Antibody Fv design against a DUF3850 domain-containing protein from Erysipelotrichales

Target sequence: MCSLQVDSQYFDKICNGVINHLVVCKEEGIEQGDCVSLRKLGKTNISCVVKVEYVDCEGSGVDENYCILGVKRI

Starting Fv, numbered sequentially along each chain: VH: QVQLVQSGAEVKKPGSSVKVSCKASGGTFSIAMISWVRQAPGQGLEYLGYIIVFNGNTRYNQKFKGRVTITADKSTSTAYMELSSLRSEDTAVYYCARGGERKKDSGGFLYWGQGTMVTVSS VL: DVVMTQSPLSLPVTLGQPASISCRSSQSLLDSDGNNYLYWFQQRPGQSPRRLIYKGSNRSSGVPDRFSGSGSGTDFTLKISRVEAEDVGVYYCMQSFQLPRTFGQGTKLEIK

Predicted structure:
């Protein structure tokens, strides 16, 4: 299971279902159906798990190696 | 065009920490992936890690055993790299770098800061 | 980590002659999207690195057409068709296929 640290406000928005998209580096190798553990920046032992429902690495408007993940907390 | 301007040179004692800043202008900081790379005198390039500014996602090269911390401040368009428990072998020029904003410039490290010399000596 | 091996490490060249630098990776850099995640950088003396080639063979904007990148998978080449005085410096390949990003050792190009 991949583990990603994200900033505190973004963590809360994702894990409370306010937003459902996560931007990641393509080099993480995350695929549809994967589970990802999100860690809250500045807090030890605060995490939530999301399931990756889709991956879009070709639709980004920027040249960085980004993928946009559609996620849902599980 | 994106410009990355780094903080000035630092001289540090072993065991201390250094925090280098990288101020961005001329682009959209909130979508940037800011990476840090170092170069010891007369040596090659070594990747330290990155931050995705949009969501604060960070990843560090395990070689540094948790001594590296990368942060970003959207309000000042500035990224930071902090290296703790400094050793003499950490003496290097530290660069920040990022990719371009158009697909045709695709991939990382199109824009580089001017570099910050960090010297660790007793 | 993906190991990047450059050869030669030192490359003395006569002005106006071609130069060729090899870069080999310990695993394939070719992704399922058809791109090779391999980059070339030039570092002139006293300067920051400058990106020359992205994704194996694409020249960055403002890079002279005497620079070309080729190769796929594990074997890549940077060629300079006619070396000029301004080309003096160290050349690095880098992979961005797998974290951490890693560089070759560098090739120092000098005019003899």
């Amino acid at each position: 299971m991949c583990s990603l640290q994200v900033d505190s406000q973004y963590f809360d928005k994702i894990c409370n279902g306010v937003i459902n998209h996560l931007v990641v580096c393509k080099e993480e190798g995350i695929e549809q159906g994967d589970c990802v553990s999100l860690r809250k920046l500045g807090k030890t032992n605060i995490s939530c798990v999301v399931k990756v429902e889709y991956v879009d690495c070709e639709g980004s408007g920027v040249d960085e190696n980004y993928c946009i993940l559609g996620v849902k907390r599980i | 065009q994106v410009q990355l301007v780094q903080s000035g040179a630092e001289v540090k004692k072993p065991g201390s920490s250094v925090k280098v800043s990288c101020k961005a202008s001329g682009g959209t900081f909130s979508i940037a992936m800011i990476s840090w790379v170092r170069q010891a005198p007369g040596q090659g390039l070594e990747y330290l890690g990155y931050i995705i500014v949009f969501n604060g996602n960070t990843r560090y090269n395990q070689k540094f055993k948790g001594r590296v911390t990368i942060t970003a401040d959207k309000s000042t368009s500035t990224a930071y790299m902090e290296l703790s428990s400094l050793r003499s072998e950490d003496t290097a020029v530290y660069y920040c770098a990022r990719g371009g904003e158009r697909k045709k410039d695709s991939g990382g490290f199109l824009y580089w800061g001017q570099g910050t010399m960090v010297t660790v000596s007793s | 980590d993906v190991v990047m091996t450059q050869s030669p490490l030192s490359l003395p060249v006569t002005l106006g002659q071609p130069a060729s630098i090899s870069c080999r990776s310990s695993q394939s850099l070719l992704d399922s999207d058809g791109n090779n995640y391999l980059y070339w950088f030039q570092q002139r003396p006293g300067q920051s690195p400058r990106r020359l080639i992205y994704k194996g063979s694409n020249r960055s904007s403002g890079v002279p057409d005497r620079f070309s990148g080729s190769g796929s998978g594990t074997d890549f080449t940077l060629k300079i068709s006619r070396v000029e005085a301004e080309d003096v410096g160290v050349y690095y390949c880098m992979q961005s296929f797998q974290l951490p990003r890693t560089f070759g050792q560098g090739t120092k190009l000098e005019i003899k």

Every structure and effect on binding described here is computed rather than measured.

1. The first candidate changes light glutamine 98, which has no stable target contact, to lysine. The mutation is predicted to strengthen the interaction, and this design becomes the baseline. Lys98 only grazes target Glu27, so direct contacts explain little, though attraction to that acidic residue may help.

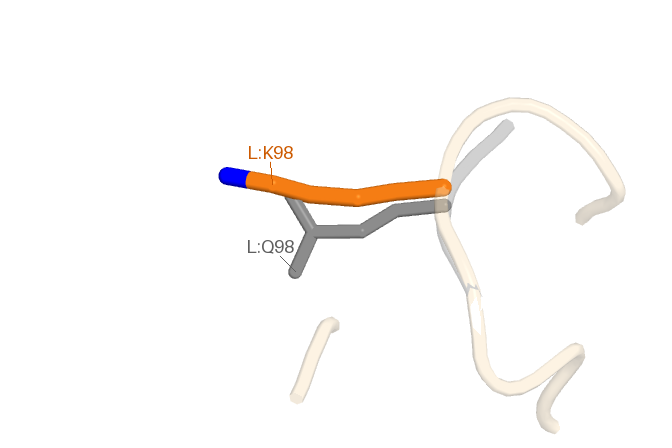
Light glutamine 98 (gray) to lysine (orange), with no target residue (blue in these close-ups) near enough to draw. Each close-up shows one of several predicted models, with close polar atoms joined by dashes; the discussion ignores those that don't recur across predictions.

2. Heavy glycine 56, which brushes target Gln5, Val6 and Asp7, goes to tyrosine. This binder is expected to stick far worse than the baseline. The ring rests on target Asp7, but heavy Ala32 and Met33 lose their backbone hydrogen bonds to target Tyr66, suggesting that bulk here unseats the neighboring loop.

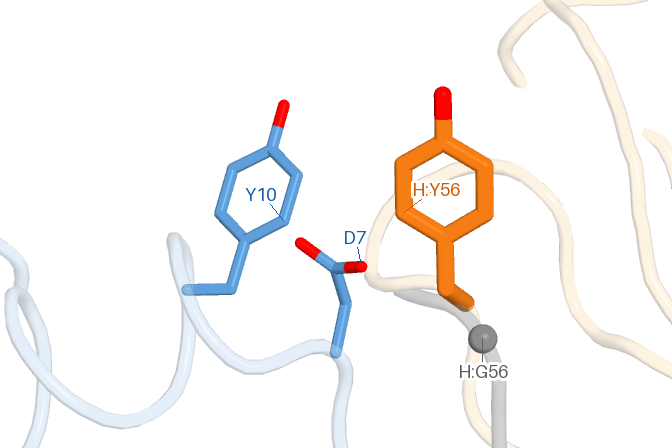
Heavy glycine 56 to tyrosine, with target Asp7 and Tyr10.

3. Heavy glycine 99, with no lasting target contact, goes to tyrosine. The variant binds worse in the prediction. Tyr99 hydrogen-bonds to target Glu27 and lies against target Asn65, while light Asp31 and Tyr37 release target Lys26. The lost salt bridge and packing may outweigh the gains.

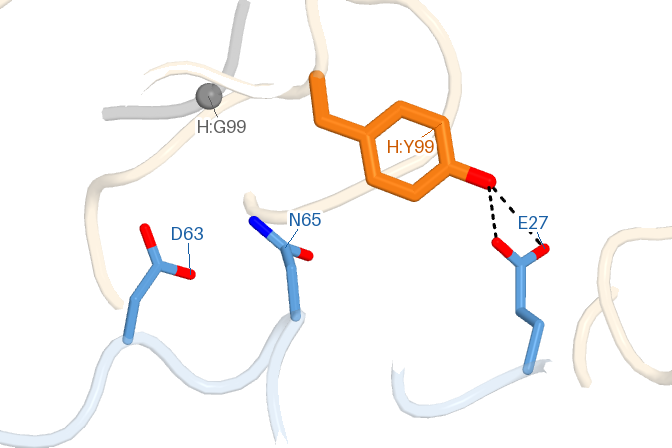
Heavy glycine 99 to tyrosine, with target Glu27, Asp63 and Asn65.

4. This candidate combines heavy asparagine 55 to histidine, light aspartate 31 to arginine and light lysine 98 to glutamine. Asn55 touches target Tyr10 and hydrogen-bonds to the target backbone at Asp7 and Val23, Asp31 pairs with target Lys26, and Lys98 grazes target Glu27. Together the mutations greatly weaken the computed interaction. His55 adds packing, but Arg31 replaces a salt bridge with like charges, a plausible though unisolated cause.

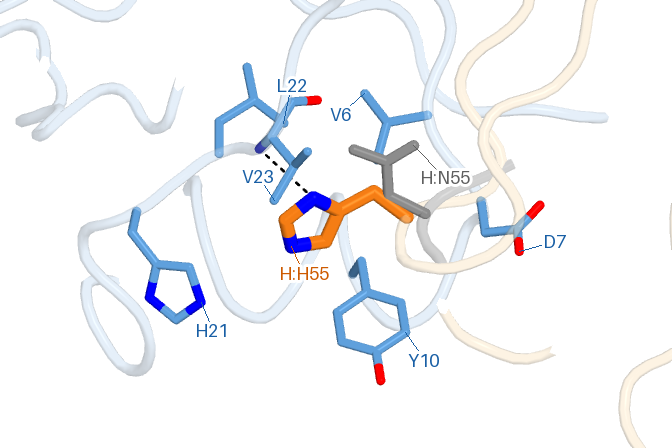
Heavy asparagine 55 to histidine, with target Asp7, Tyr10 and His21 through Val23.

5. Three heavy mutations come together: asparagine 55 to methionine, asparagine 57 to valine and threonine 58 to serine. The asparagines hydrogen-bond to the target backbone at Val23 and Gln5 respectively, and Thr58 skims target Gln5. This binder is predicted to stick far better and becomes the baseline. Met55 lies against target Tyr10, Leu22 and Val23, Val57 meets target Leu4 and Leu22, and Ser58 pairs backbones with target Gln5. Covering this hydrophobic patch probably repays the lost hydrogen bonds, although no single mutation can take the credit.

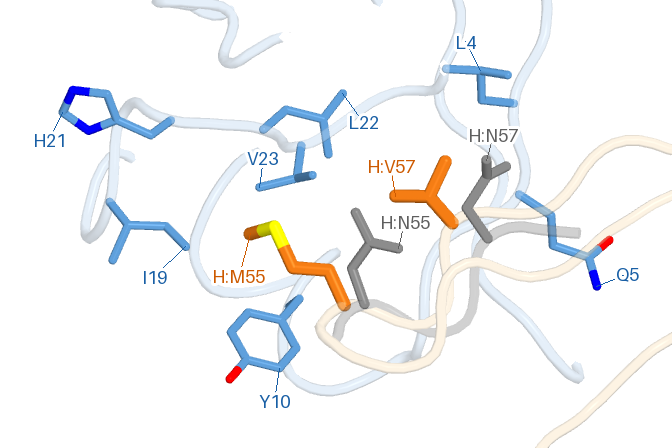
Heavy asparagine 55 to methionine and asparagine 57 to valine, with target Leu4, Tyr10, Leu22 and Val23.

6. Heavy isoleucine 31 goes to valine and heavy glycine 56 to asparagine. Ile31 contacts target Val62 and bonds through its backbone to target Tyr66, while Gly56 brushes target Gln5 through Asp7. The variant is modelled to bind far worse. Asn56 hydrogen-bonds to target Asp7, but heavy Val31 and Met33 lose their bonds to Tyr66. The echo of candidate 2 suggests that position 56 needs glycine, though the shorter valine may contribute.

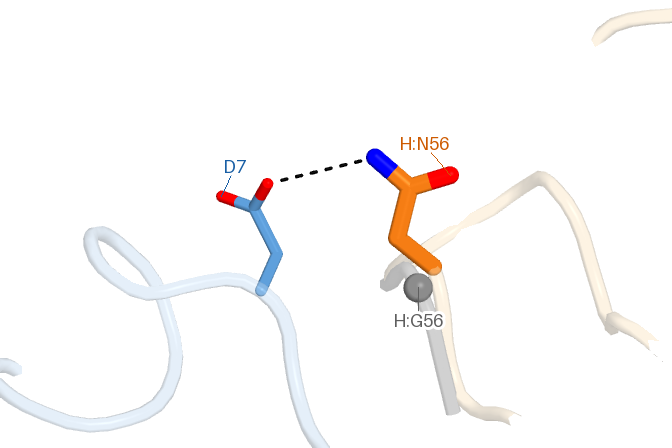
Heavy glycine 56 to asparagine, with target Asp7.

7. Heavy valine 57, seated on target Leu4 and Leu22, goes to leucine, and light phenylalanine 97, just touching target Glu27, goes to tyrosine. The pair sharply weakens the predicted interaction. Leu57 trades target Leu22 for Val6, while Tyr97 stays peripheral. Leucine may fit the patch less snugly, but the two effects are not separated.

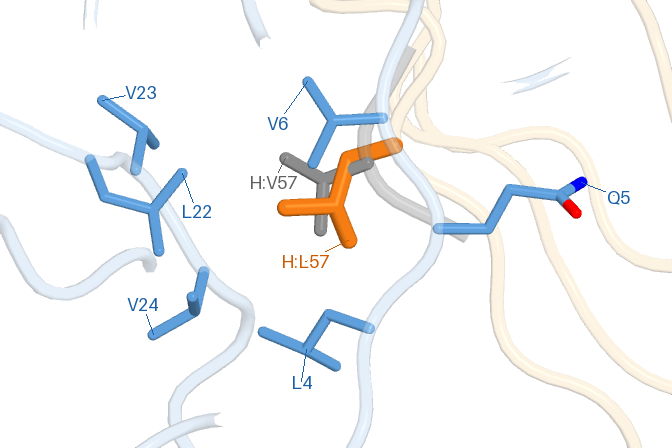
Heavy valine 57 to leucine, with target Leu4, Val6 and Leu22.

8. Heavy serine 106, hydrogen-bonded to target Asp63 and Glu64, goes to arginine, and light aspartate 31, paired with target Lys26, goes to glutamate. This binder is expected to stick worse than the baseline. Arg106 only skims the acidic loop, and Glu31 loses the salt bridge. Suitable charge apparently needs suitable geometry too.

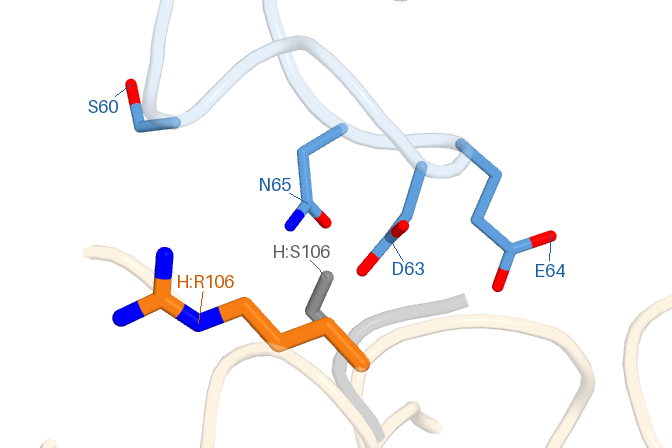
Heavy serine 106 to arginine, with target Ser60, Asp63, Glu64 and Asn65.

9. Heavy methionine 55, lying against target Tyr10, Leu22 and Val23, goes to tyrosine. The variant is computed to bind far worse. Tyr55 keeps the same partners, while heavy Phe54 leaves target Val23 and light Leu99 leaves target Cys25. Contacts hardly explain so large a drop, but a rigid ring may adapt less well than methionine.

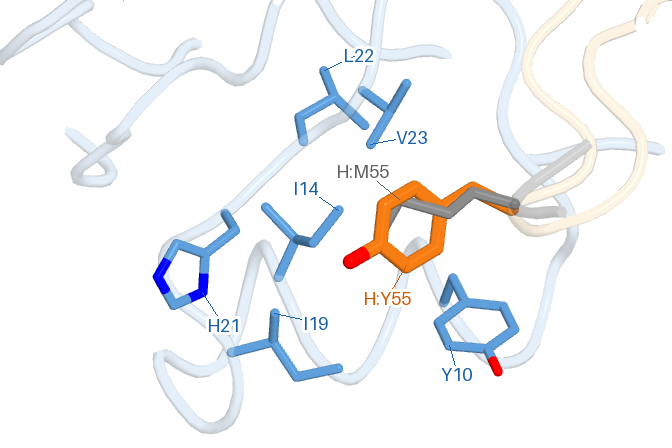
Heavy methionine 55 to tyrosine, with target Tyr10, Leu22 and Val23.

10. Heavy methionine 55, on that same patch, goes to leucine, and light lysine 98, near target Glu27, goes to glutamine. The combination greatly weakens the modelled interaction. Leu55 retains only target Tyr10, and light Lys55 loses its salt bridge to target Glu64. Branched leucine may lack methionine's reach, and undoing the first mutation probably costs something too.

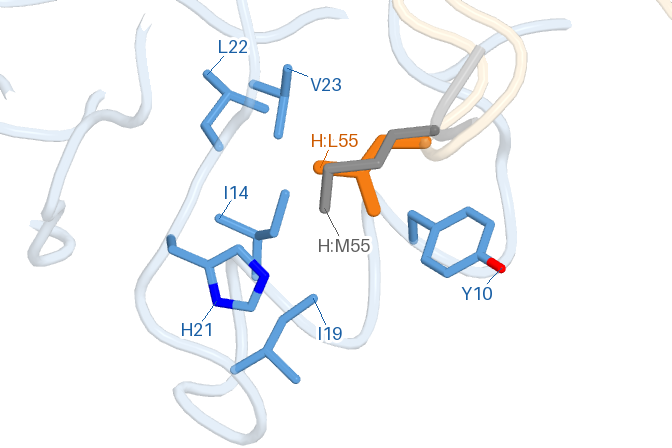
Heavy methionine 55 to leucine, with target Tyr10, Leu22 and Val23.

11. Heavy methionine 33, nestled against target Cys25 and Tyr66, goes to tyrosine. This binder is predicted to stick far worse than the baseline. Tyr33 preserves those contacts, so the cause is unclear. Heavy Ser106 loses its bond to target Asp63, hinting that the larger ring shifts the fit elsewhere.

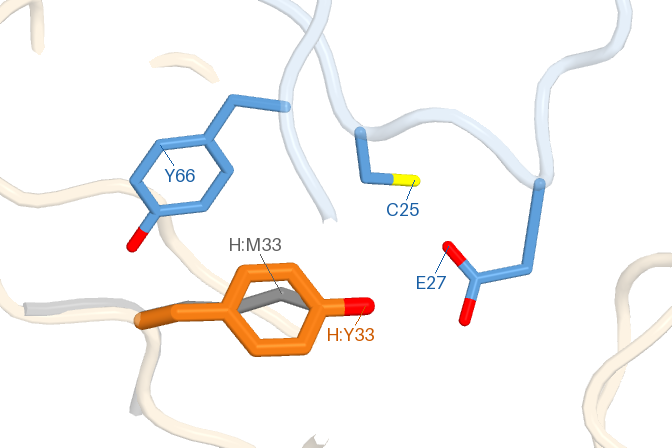
Heavy methionine 33 to tyrosine, with target Cys25, Glu27 and Tyr66.

12. This candidate changes heavy methionine 55 to aspartate, heavy valine 57 to isoleucine and light arginine 101 to tyrosine. Met55 and Val57 cover the hydrophobic patch, and Arg101 forms a salt bridge with target Glu27. Predicted binding is far worse. The complex cannot be placed reliably, so its contacts are unknown. Putting charge on a nonpolar surface and removing a salt bridge are both plausible costs.

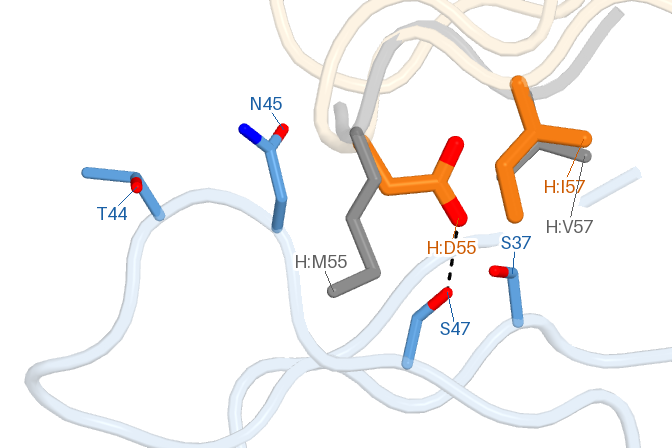
Heavy methionine 55 to aspartate and valine 57 to isoleucine, with the old binder overlaid on the new pose near target Ser37, Thr44, Asn45 and Ser47.

13. Heavy valine 53, in marginal contact with target Asp7, goes to glutamine. The mutation is predicted to weaken the interaction greatly. Gln53 finds no stable target partner, and the contacts offer little explanation. Valine may instead support the shape of CDR-H2.

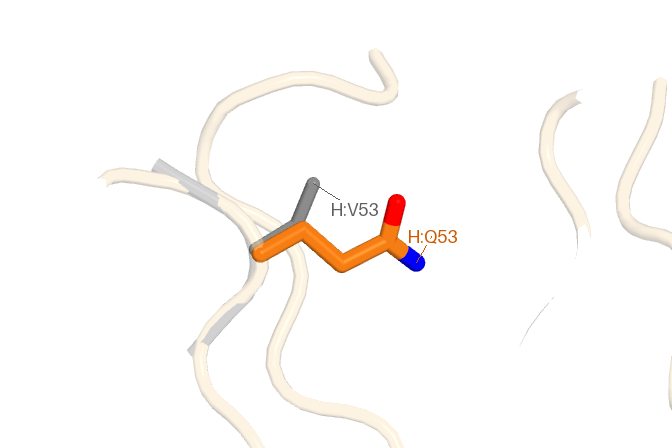
Heavy valine 53 to glutamine, with no target residue near enough to draw.

14. Heavy phenylalanine 54, resting on target Val23, goes to leucine, and light leucine 99, against target Cys25, Glu27 and Glu28, goes to isoleucine. This binder is expected to stick better and becomes the baseline. Leu54 makes only glancing contact, and Ile99 keeps the same partners. Heavy Met55 now reaches target His21, and heavy Ala32 regains its bond to target Tyr66, suggesting improved seating from either mutation or both.

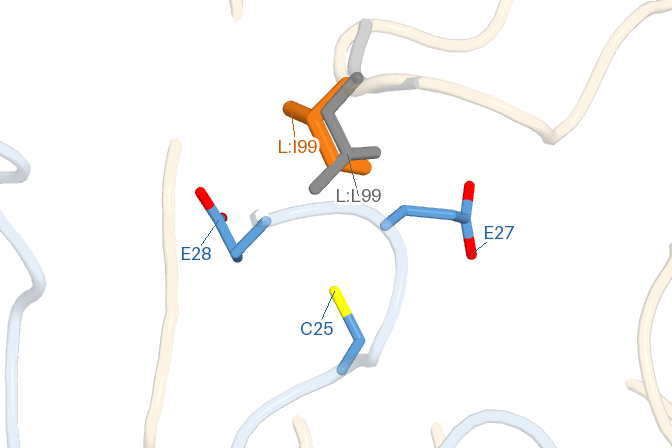
Light leucine 99 to isoleucine, with target Cys25, Glu27 and Glu28.

15. The heavy chain takes methionine 55 to asparagine, glutamate 101 to serine and arginine 102 to lysine. Met55 covers target Tyr10 and His21 through Val23, while the other two brush target Val62. The variant binds worse in the model. Asn55 bonds to the target backbone at Val23 but packs only against Tyr10, and Ser101 and Lys102 make no lasting contact. Reduced hydrophobic coverage is a likely cause, though it is not isolated.

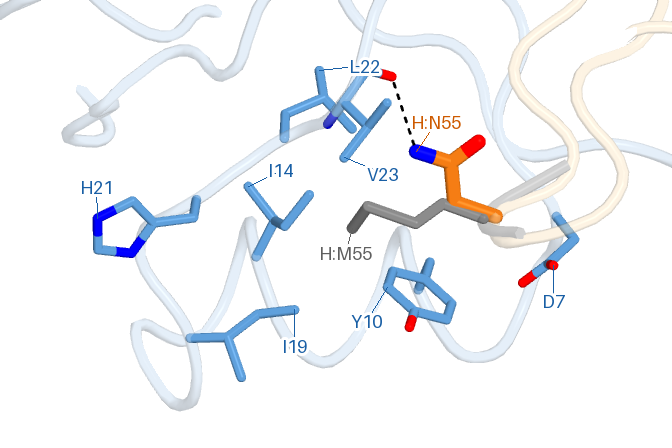
Heavy methionine 55 to asparagine, with target Asp7, Tyr10 and His21 through Val23.

16. Heavy valine 57, against target Leu4 and Leu22, goes to glycine. The mutation severely weakens the computed interaction. Gly57 loses both leucines and merely grazes target Gln5, probably leaving a gap and a looser loop.

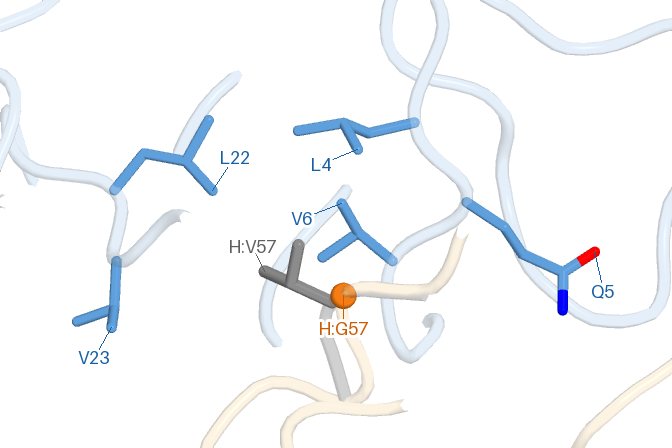
Heavy valine 57 to glycine, with target Leu4, Gln5 and Leu22.

Candidate 14 is the best design overall, with a confidently modelled interface and far better predicted binding than the start. It carries heavy Leu54, Met55, Val57 and Ser58, with light Lys98 and Ile99.

Final Fv: VH: QVQLVQSGAEVKKPGSSVKVSCKASGGTFSIAMISWVRQAPGQGLEYLGYIIVLMGVSRYNQKFKGRVTITADKSTSTAYMELSSLRSEDTAVYYCARGGERKKDSGGFLYWGQGTMVTVSS VL: DVVMTQSPLSLPVTLGQPASISCRSSQSLLDSDGNNYLYWFQQRPGQSPRRLIYKGSNRSSGVPDRFSGSGSGTDFTLKISRVEAEDVGVYYCMQSFKIPRTFGQGTKLEIK

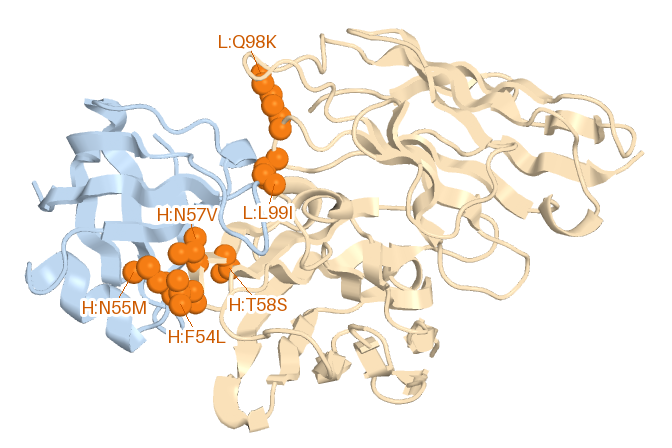
The final complex, with the target pale blue, the binder pale orange and the mutated side chains as orange spheres.

The predictions favor closely fitted hydrophobic side chains in CDR-H2: flexible methionine at heavy 55 over target Tyr10 and His21 through Val23, and compact valine at heavy 57 on target Leu4 and Leu22. Backbone hydrogen bonds from heavy 55 and 58 to target Asp7 and Gln5 flank this patch. Heavy Met33 and Ile52 cover target Cys25 and Tyr66, and the backbone of heavy 31 through 33 bonds to that tyrosine.

Around this core, they favor complementary charges: light Asp31 and Asp33 for target Lys26, light Arg101 for target Glu27, heavy Arg59 for target Glu28, and light Lys55 for target Glu64. Lysine is also preferred to glutamine at light 98.

They disfavor tyrosine at heavy 33, 55, 56 or 99, glutamine at heavy 53 and glycine at heavy 57. Every candidate that replaces heavy Met55, Gly56 or Val57, or light Asp31, also loses predicted binding, though often alongside other mutations. Even conservative changes at those positions deserve caution.